# Changes to a minibinder for dTDP-4-dehydrorhamnose 3,5-epimerase

Target, bacterial dTDP-4-dehydrorhamnose 3,5-epimerase: MQFKELGIAGAFIIEPNLFSDERGIFRRHYCSEEYAKHGINTGVMQGNVSENPHVHTLRGFHYQNAPHAEGKTISCITGSIYDIVVDLRSDSDTYLKWESVILDTDNRNQLYVPPGCANAFLTTEKKTIIHYYMSELYAPNSYQGFSYKDPEFNFIWPSAVEHISKKDENLPYYFDSLRFIKNT

Starting binder: GLLEEILEIYREYRKHMRRLRKSFIRQLEEWAEDEELRTEEKLAQIVNSYLRFSRRFTEVFVRSVEEAIAEH

Modelled complex:
């Protein structure tokens, strides 16, 4: 596997090595040893699949706060997505930056999203299937999100959103819900 | 009490603003050193991003203090 760090510190595109013969292509999908060499040894606590029948389906932005902040390793099994990662780590050198990547069946790349970063994707093909590992269990009291339309980040999406859950559509803007409260 | 709470809110605000300033300065330095980045359009983008986030953090600070006062 080849690991290419993004403009977001500690986020990676993970490019597979392909082994081809007359039967097709074999590639390693996960390797804890190779991931650990790049600080991606997150231990798999959950594996999730989303099946998206419609093109221009949006999911996110989603993340979990400490102490249940999760790392995610995201793969496009079939179809295509445009994914945005946002750095919400206030001690990061890339705090409040965002970057976009394309994951599809042609590039076969994976995306690593570090703990403390939010992610969202827009499907760019119908019948898109996304698989991801998480380093933390779903923790509803730590679960957070914000609107894909948040004006402060100037997100660039490749198309209008045509399908979105009521929950994701009604997410607040990031700074509208942010508070500087240490203890309660 | 209320004083300690306000001071904690201020210290968090100051920490976020310090990080934002460091990122801004680093981006200005990168802009000055990279011929491909060195356009007035990209400079304006860097500055406008800093101004937007700076304004939002100040608003979050004000709101956090107002809520702390209202709870007393």
């Amino acid at each position: 596997m080849q690991f290419k760090e993004l403009g977001i510190a500690g986020a990676f595109i993970i490019e597979p090595n392909l082994f081809s013969d007359e039967r097709g292509i074999f590639r390693r999908h996960y390797c804890s040893e190779e991931y650990a060499k790049h600080g991606i040894n997150t231990g798999v606590m959950q594996g999730n699949v989303s099946e998206n029948p419609h093109v221009h389906t949006l999911r996110g932005f989603h993340y979990q706060n400490a102490p249940h902040a999760e790392g995610k390793t995201i793969s496009c099994i079939t179809g295509s997505i445009y994914d945005i990662v946002v750095d919400l780590r206030s001690d990061s050198d890339t705090y409040l930056k965002w970057e976009s990547v394309i994951l599809d069946t042609d590039n076969r790349n994976q995306l690593y999203v570090p703990p403390g970063c939010a992610n969202a994707f827009l499907t760019t093909e119908k019948k898109t299937i996304i698989h991801y590992y998480m380093s933390e269990l779903y923790a509803p009291n730590s679960y957070q999100g914000f609107s894909y339309k948040d004006p402060e980040f100037n997100f660039i999406w490749p198309s209008a959103v045509e399908h979105i859950s009521k929950k994701d559509e009604n997410l607040p803007y990031y700074f509208d819900s942010l508070r500087f409260i240490k203890n309660t | 009490g209320l004083l300690e709470e306000i001071l904690e809110i201020y210290r968090e605000y100051r920490k976020h603003m310090r990080r934002l300033r460091k990122s801004f300065i680093r981006q200005l330095e990168e802009w000055a050193e990279d011929e491909e980045l060195r356009t007035e359009e990209k400079l304006a983008q860097i500055v406008n991003s800093y101004l937007r986030f700076s304004r939002r953090f100040t608003e979050v600070f004000v709101r956090s203090v107002e809520e702390a006062i209202a709870e007393h």

All structures and outcomes here are computed by a structural model and have not been verified by measurement.

1. What does F61Y, in the binder's second helix, do to the starting design? Prediction: binding is about the same. Tyrosine rests against target F180 as phenylalanine does, and its hydroxyl finds no partner on the target. Elsewhere, small contacts form while binder H16 loses its hydrogen bond to target Y95. The starting design remains the running best.

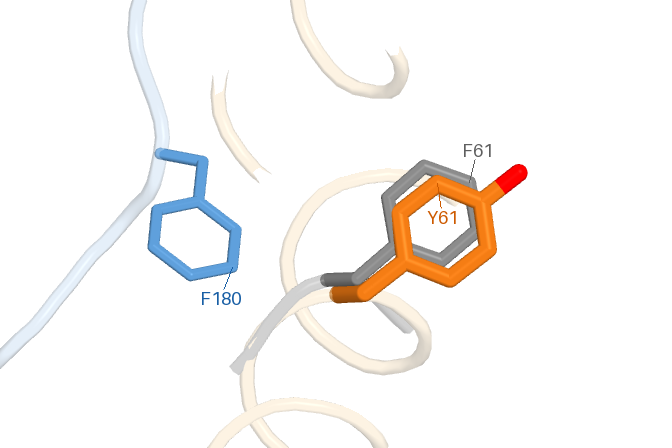
F61Y beside target F180, with the old side chain gray, the new one orange and target residues blue. Here and below, any dashes link polar atoms that lie close in one sampled model; the description keeps to bonds found in a majority of the models.

2. What follows from R19N in the first helix? Prediction: the design binds far more tightly and becomes the running best. Asparagine keeps arginine's hydrogen bond to the backbone of target S90 and its contact with D91, and also nestles against S90. One turn along, binder S23 now meets target T94 and Y95 and hydrogen-bonds to the Y95 backbone, although binder R26 loses its bond to the backbone of target D93. The shorter side chain may let the helix settle more snugly along this loop.

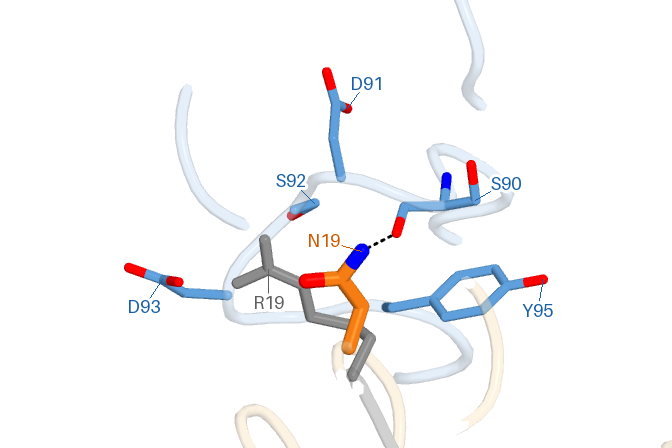
R19N with target S90, D91, S92, D93 and Y95.

3. How does I9L/R26Q/E30R, all in the first helix, fare? Prediction: it is a poorer binder than the running best and is dropped. L9 keeps contact with target F180 and adds K182. However, Q26 only grazes target D93, where arginine lies against both D93 and T94. R30 gives up the salt bridge to target K97, and binder S23 loses its packing against target T94 and Y95. A looser hold on this stretch may be the cost, but no single change can be blamed.

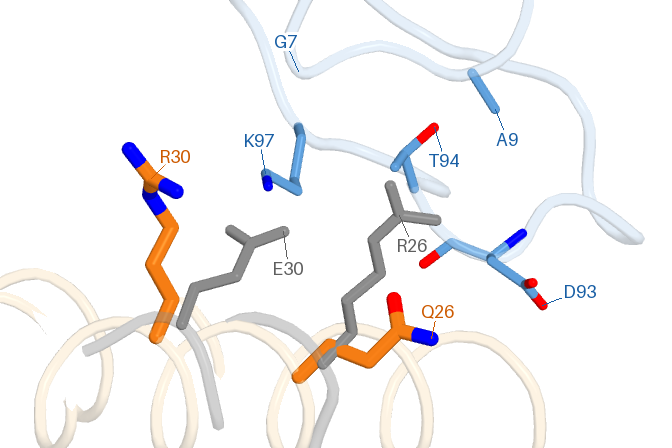
R26Q and E30R with target G7, A9, D93, T94 and K97.

4. What is the effect of Y13F in the first helix? Prediction: binding is weaker, so tyrosine stays. Both rings touch target F180, and the only chemical difference is the missing hydroxyl. The contacts do not explain the loss.

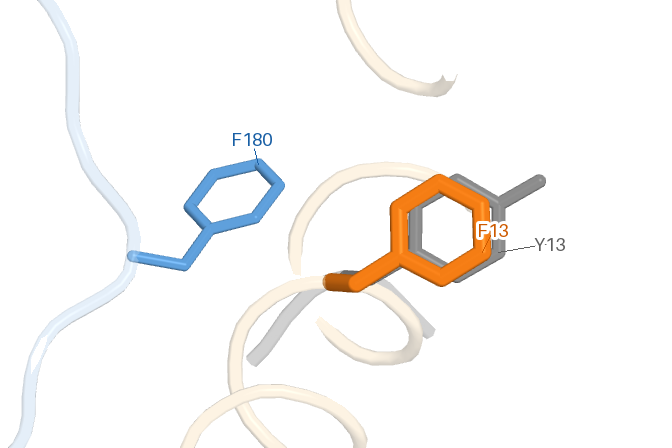
Y13F beside target F180.

5. What happens with R14G in the first helix? Prediction: this is a poorer binder, and the running best stands. Neither residue has a lasting contact with the target, yet binder S23 stops packing against target Y95. Glycine tends to loosen helices, so an indirect effect is possible, though unproven.

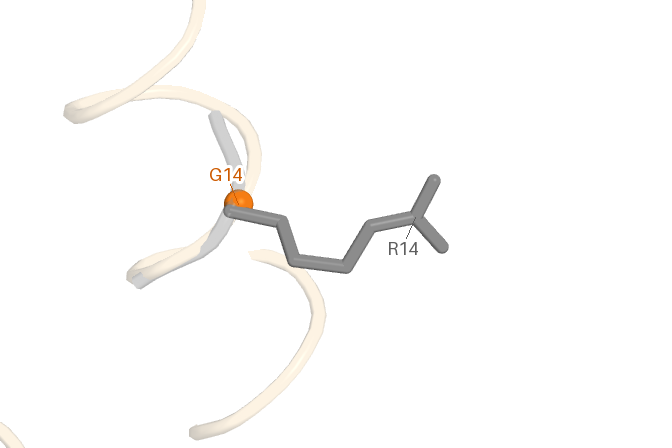
R14G, with no target residue near enough to draw.

6. How does E5R/E12Y/F53S, spanning both helices, compare? Prediction: it binds far more weakly and is discarded. The model cannot place this binder reliably, so only the old contacts offer clues. Binder E5 has no stable partner, E12 lies against target F180, and F53 sits among target L96, E152, F153 and F175. Replacing a large ring with small, polar serine in that mostly hydrophobic patch is the likeliest cause, but the trial does not isolate it.

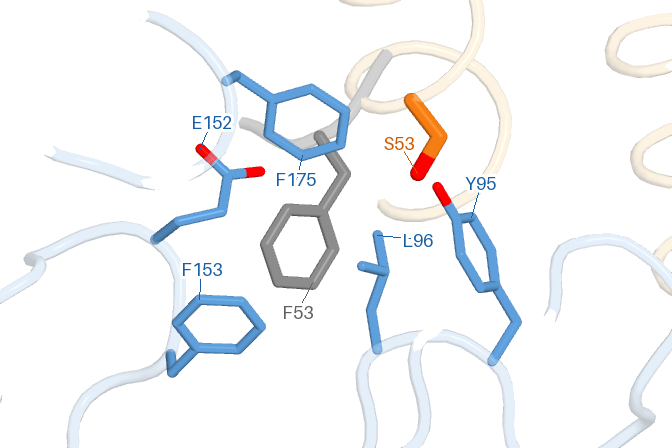
F53S with target Y95, L96, E152, F153 and F175.

7. What comes of L7K/L37I/F57L, in the first helix, the connecting loop and the second helix respectively? Prediction: the design is a better binder, and all three changes enter the running best. Positions 7 and 37 stay clear of the target. F57 touches target Y95, L96, F175, L178 and F180, whereas L57 keeps just F175 and F180, and binder N19 gains contact with target Y95. A smaller hydrophobic side chain may ease the fit, although the other two changes could contribute through the binder's fold. More contacts need not mean tighter predicted binding.

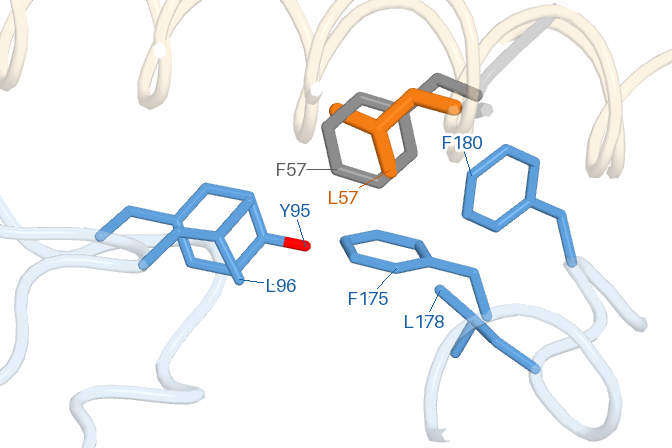
F57L with target Y95, L96, F175, L178 and F180.

8. What does R11E/R14G/R21K in the first helix do? Prediction: binding is essentially unchanged, and the changes are not kept. None of these positions engages the target before or after, which may explain why losing positive charge matters little. R14G brings no evident penalty in this combination, unlike in trial 5.

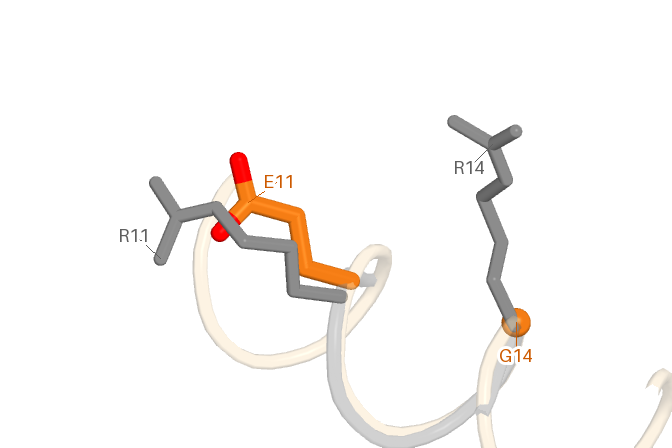
R11E and R14G, with no target residue near enough to draw.

9. What is the result of Y13F/K15R/H16R, also in the first helix? Prediction: it binds about as tightly as the running best, which stays. R16 reproduces histidine's contacts with target S90, Y95 and F180, including the hydrogen bond to Y95. F13 still meets target F180, while R15 only brushes target S90, where lysine lies along S90 and D91. The preserved role of position 16 may account for the tolerance. Whether the earlier cost of Y13F is absent or offset here is unknown.

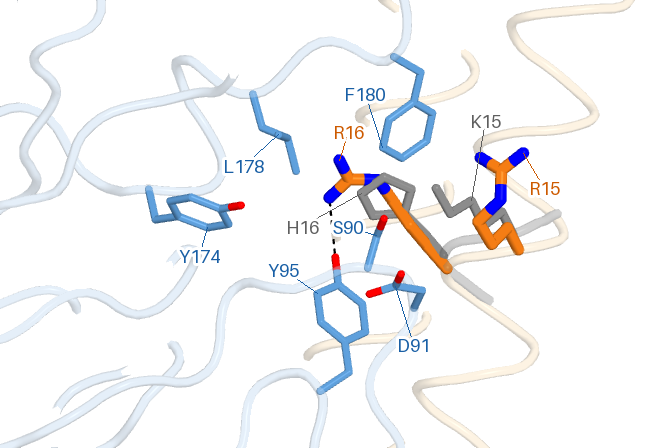
H16R and K15R with target S90, D91, Y95, Y174, L178 and F180.

10. How does N48G in the second helix affect the design? Prediction: binding hardly differs, and asparagine is retained. Neither residue holds on to the target, and the modelled interface appears to tolerate a glycine at this point in the helix.

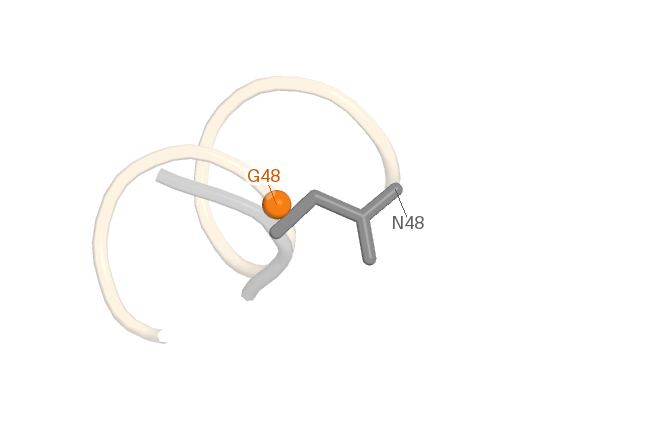
N48G, with no target residue near enough to draw.

11. What follows from N19Q/S23H/R63Q, across both helices? Prediction: binding is weaker, and the set is dropped. The longer Q19 moves its hydrogen bond from the backbone of target S90 to that of S92. H23 leans on target K97, abandoning serine's contacts with T94 and Y95, including the backbone bond. Binder R26 also loses target T94, and binder E30 loses its salt bridge to K97. Q63 trades a bond to the backbone of target F175 for one to R179, removing a close pairing of positive charges. Extra bulk at 19 and 23 may disturb the fit along the loop, but the three effects cannot be separated.

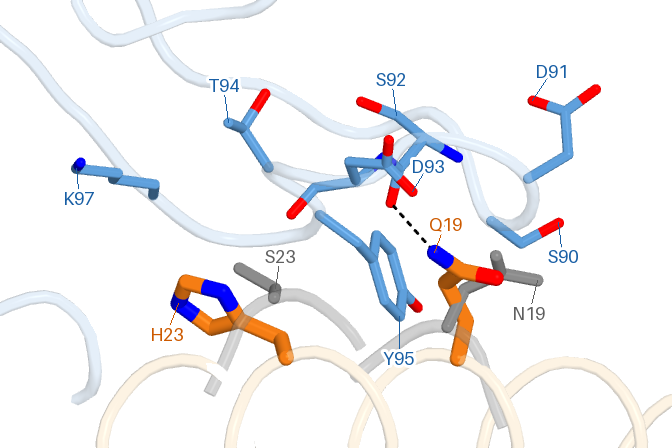
N19Q and S23H with target S90, D91, S92, D93, T94, Y95 and K97.

12. What does R14G alone do on the present running best? Prediction: binding is about level, and the change is not adopted. Position 14 again has no target partner, and binder R63 gains a hydrogen bond to the backbone of target D176. Binder S23 keeps its contacts this time. The penalty in trial 5 may therefore depend on the sequence before L7K/L37I/F57L, and glycine is not consistently harmful here.

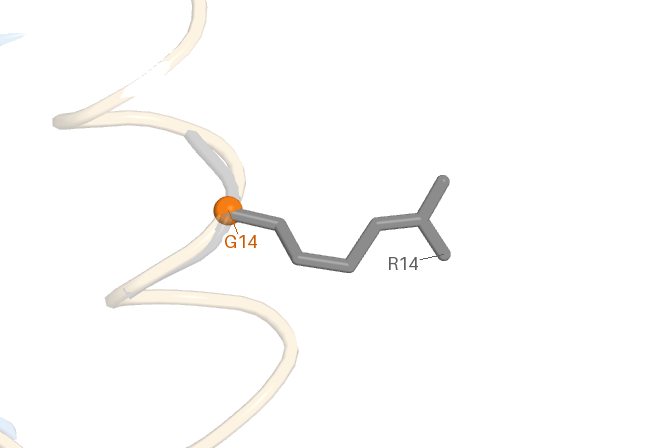
R14G, with no target residue close enough to show.

13. What does R11E do by itself? Prediction: there is no appreciable difference in binding, so arginine stays. Neither side chain settles on the target. In agreement with trial 8, charge at this first-helix position seems to matter little.

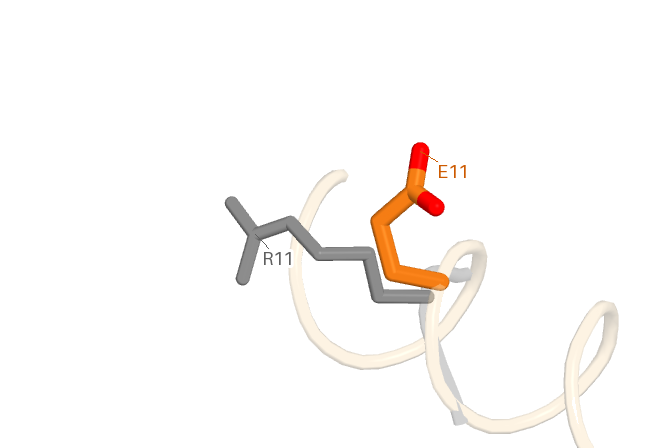
R11E, with no target residue near enough to draw.

14. How does F53Y in the second helix fare? Prediction: it is an equally good binder, near enough, and the running best is unchanged. Tyrosine keeps the contacts with target L96, F153 and F175, loses E152, and hydrogen-bonds to the L96 backbone. Both rings appear to fill the patch. The new bond may merely repay the cost of taking a hydroxyl out of water.

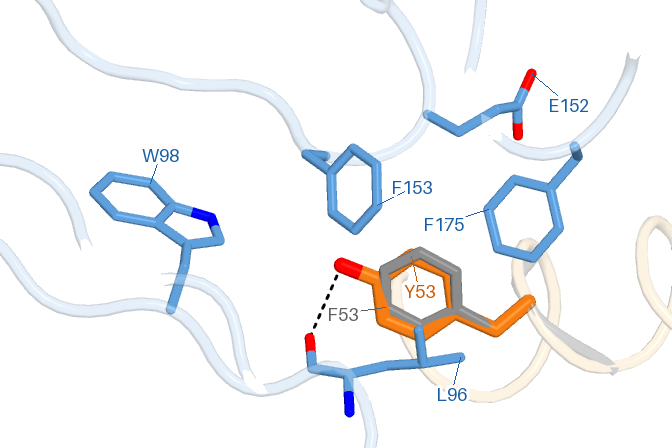
F53Y with target L96, W98, E152, F153 and F175.

15. What happens with E30D in the first helix? Prediction: binding is much the same, and glutamate is retained. Aspartate, one carbon shorter, scarcely reaches target K97, so the salt bridge goes. Binder E8 also loses contact with target K182. The bridge appears to contribute little, which makes its loss a doubtful explanation for trials 3 and 11.

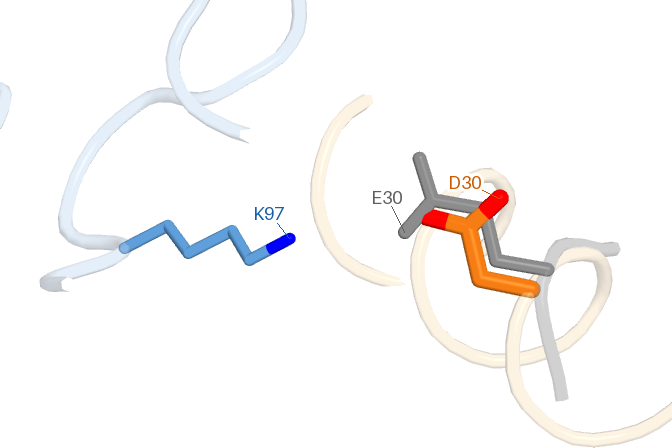
E30D beside target K97.

16. What is the effect of K22E/F61E/S64A, across both helices? Prediction: the design is a poorer binder and is set aside. Where lysine only skims target D93, E22 brings a like charge close to it. E61 still touches target F180, but offers a charged group in place of an aromatic ring. A64 loses serine's packing against F180 and its hydrogen bond to that backbone, and binder I9 leaves F180 too. Repulsion and poorer coverage of F180 are both plausible causes, and new backbone bonds from binder R63 to target D176 and L178 do not appear to compensate.

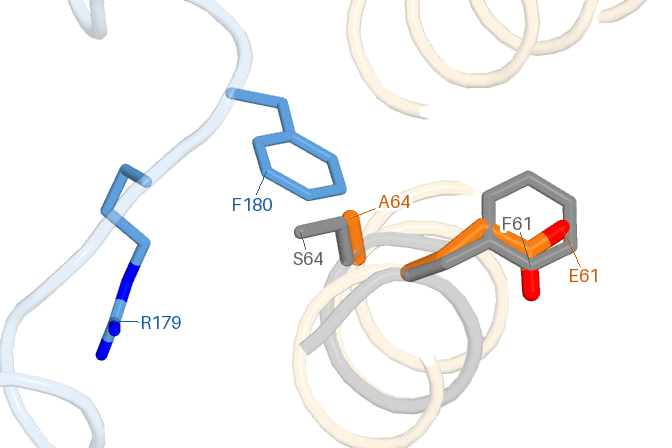
F61E and S64A with target R179 and F180.

17. What comes of S23R in the first helix? Prediction: it binds more weakly, so serine stays. Arginine hydrogen-bonds to the backbones of target Y95 and L96 but lacks serine's packing against T94 and Y95. Binder R26 again loses target T94, and binder E30 its salt bridge to target K97. This echoes the S23H combination in trial 11 and suggests that a small residue fits best here, even when a large one adds a hydrogen bond.

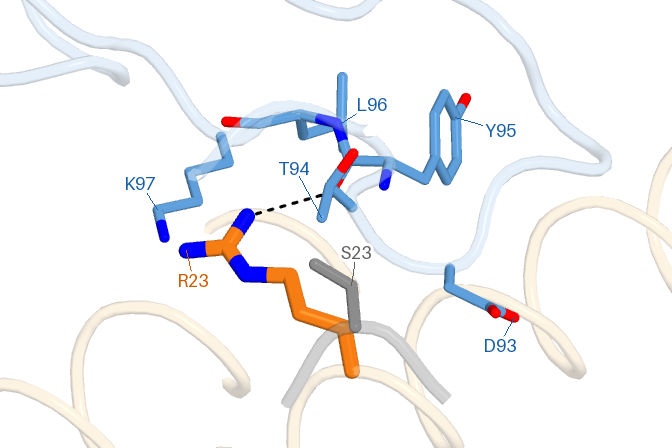
S23R with target D93, T94, Y95, L96 and K97.

The overall best design comes from trial 7 and carries L7K/R19N/L37I/F57L. It is predicted to bind far more tightly than the starting design, with a confidently modelled interface.

Final binder: GLLEEIKEIYREYRKHMRNLRKSFIRQLEEWAEDEEIRTEEKLAQIVNSYLRFSRRLTEVFVRSVEEAIAEH

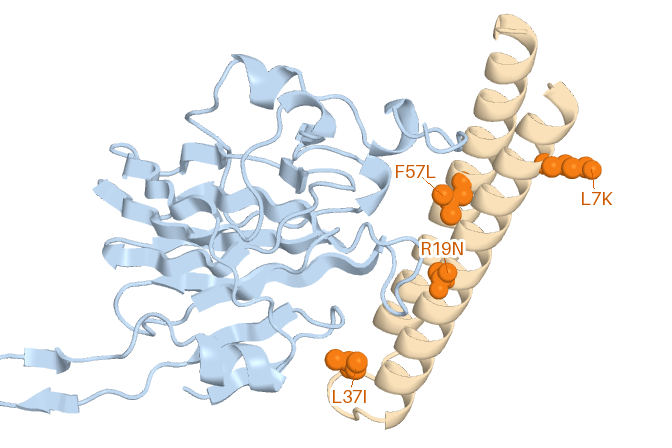
The final complex, with the target pale blue, the binder pale orange and side chains that differ from the start as orange spheres.

Along the target loop from S90 to Y95, the predictions favor short polar side chains that bond to the backbone: asparagine at binder position 19 and serine at 23. Binder H16 bonds to target Y95, a role arginine can also fill, and binder R26 lies against target T94.

On the patch around target L96, F153 and F175, they favor an aromatic ring at binder position 53, either phenylalanine or tyrosine. Leucine suits 57, though it was tried only alongside other changes. Target F180 is surrounded by binder I9, E12, Y13, H16, L57, V60, F61 and S64. Here the predictions support tyrosine at 13, either phenylalanine or tyrosine at 61 and, less certainly, serine at 64. Binder R56 and E67 form salt bridges with target D176 and R179, but their value is untested.

The predictions argue against bulk at binder position 23 and a return to arginine at 19. Evidence from combined changes also cautions against serine at 53, glutamate at 61, negative charge near target D93, and R26Q together with E30R. Binder positions 11 and 48, and the salt bridge from position 30, appear to matter little.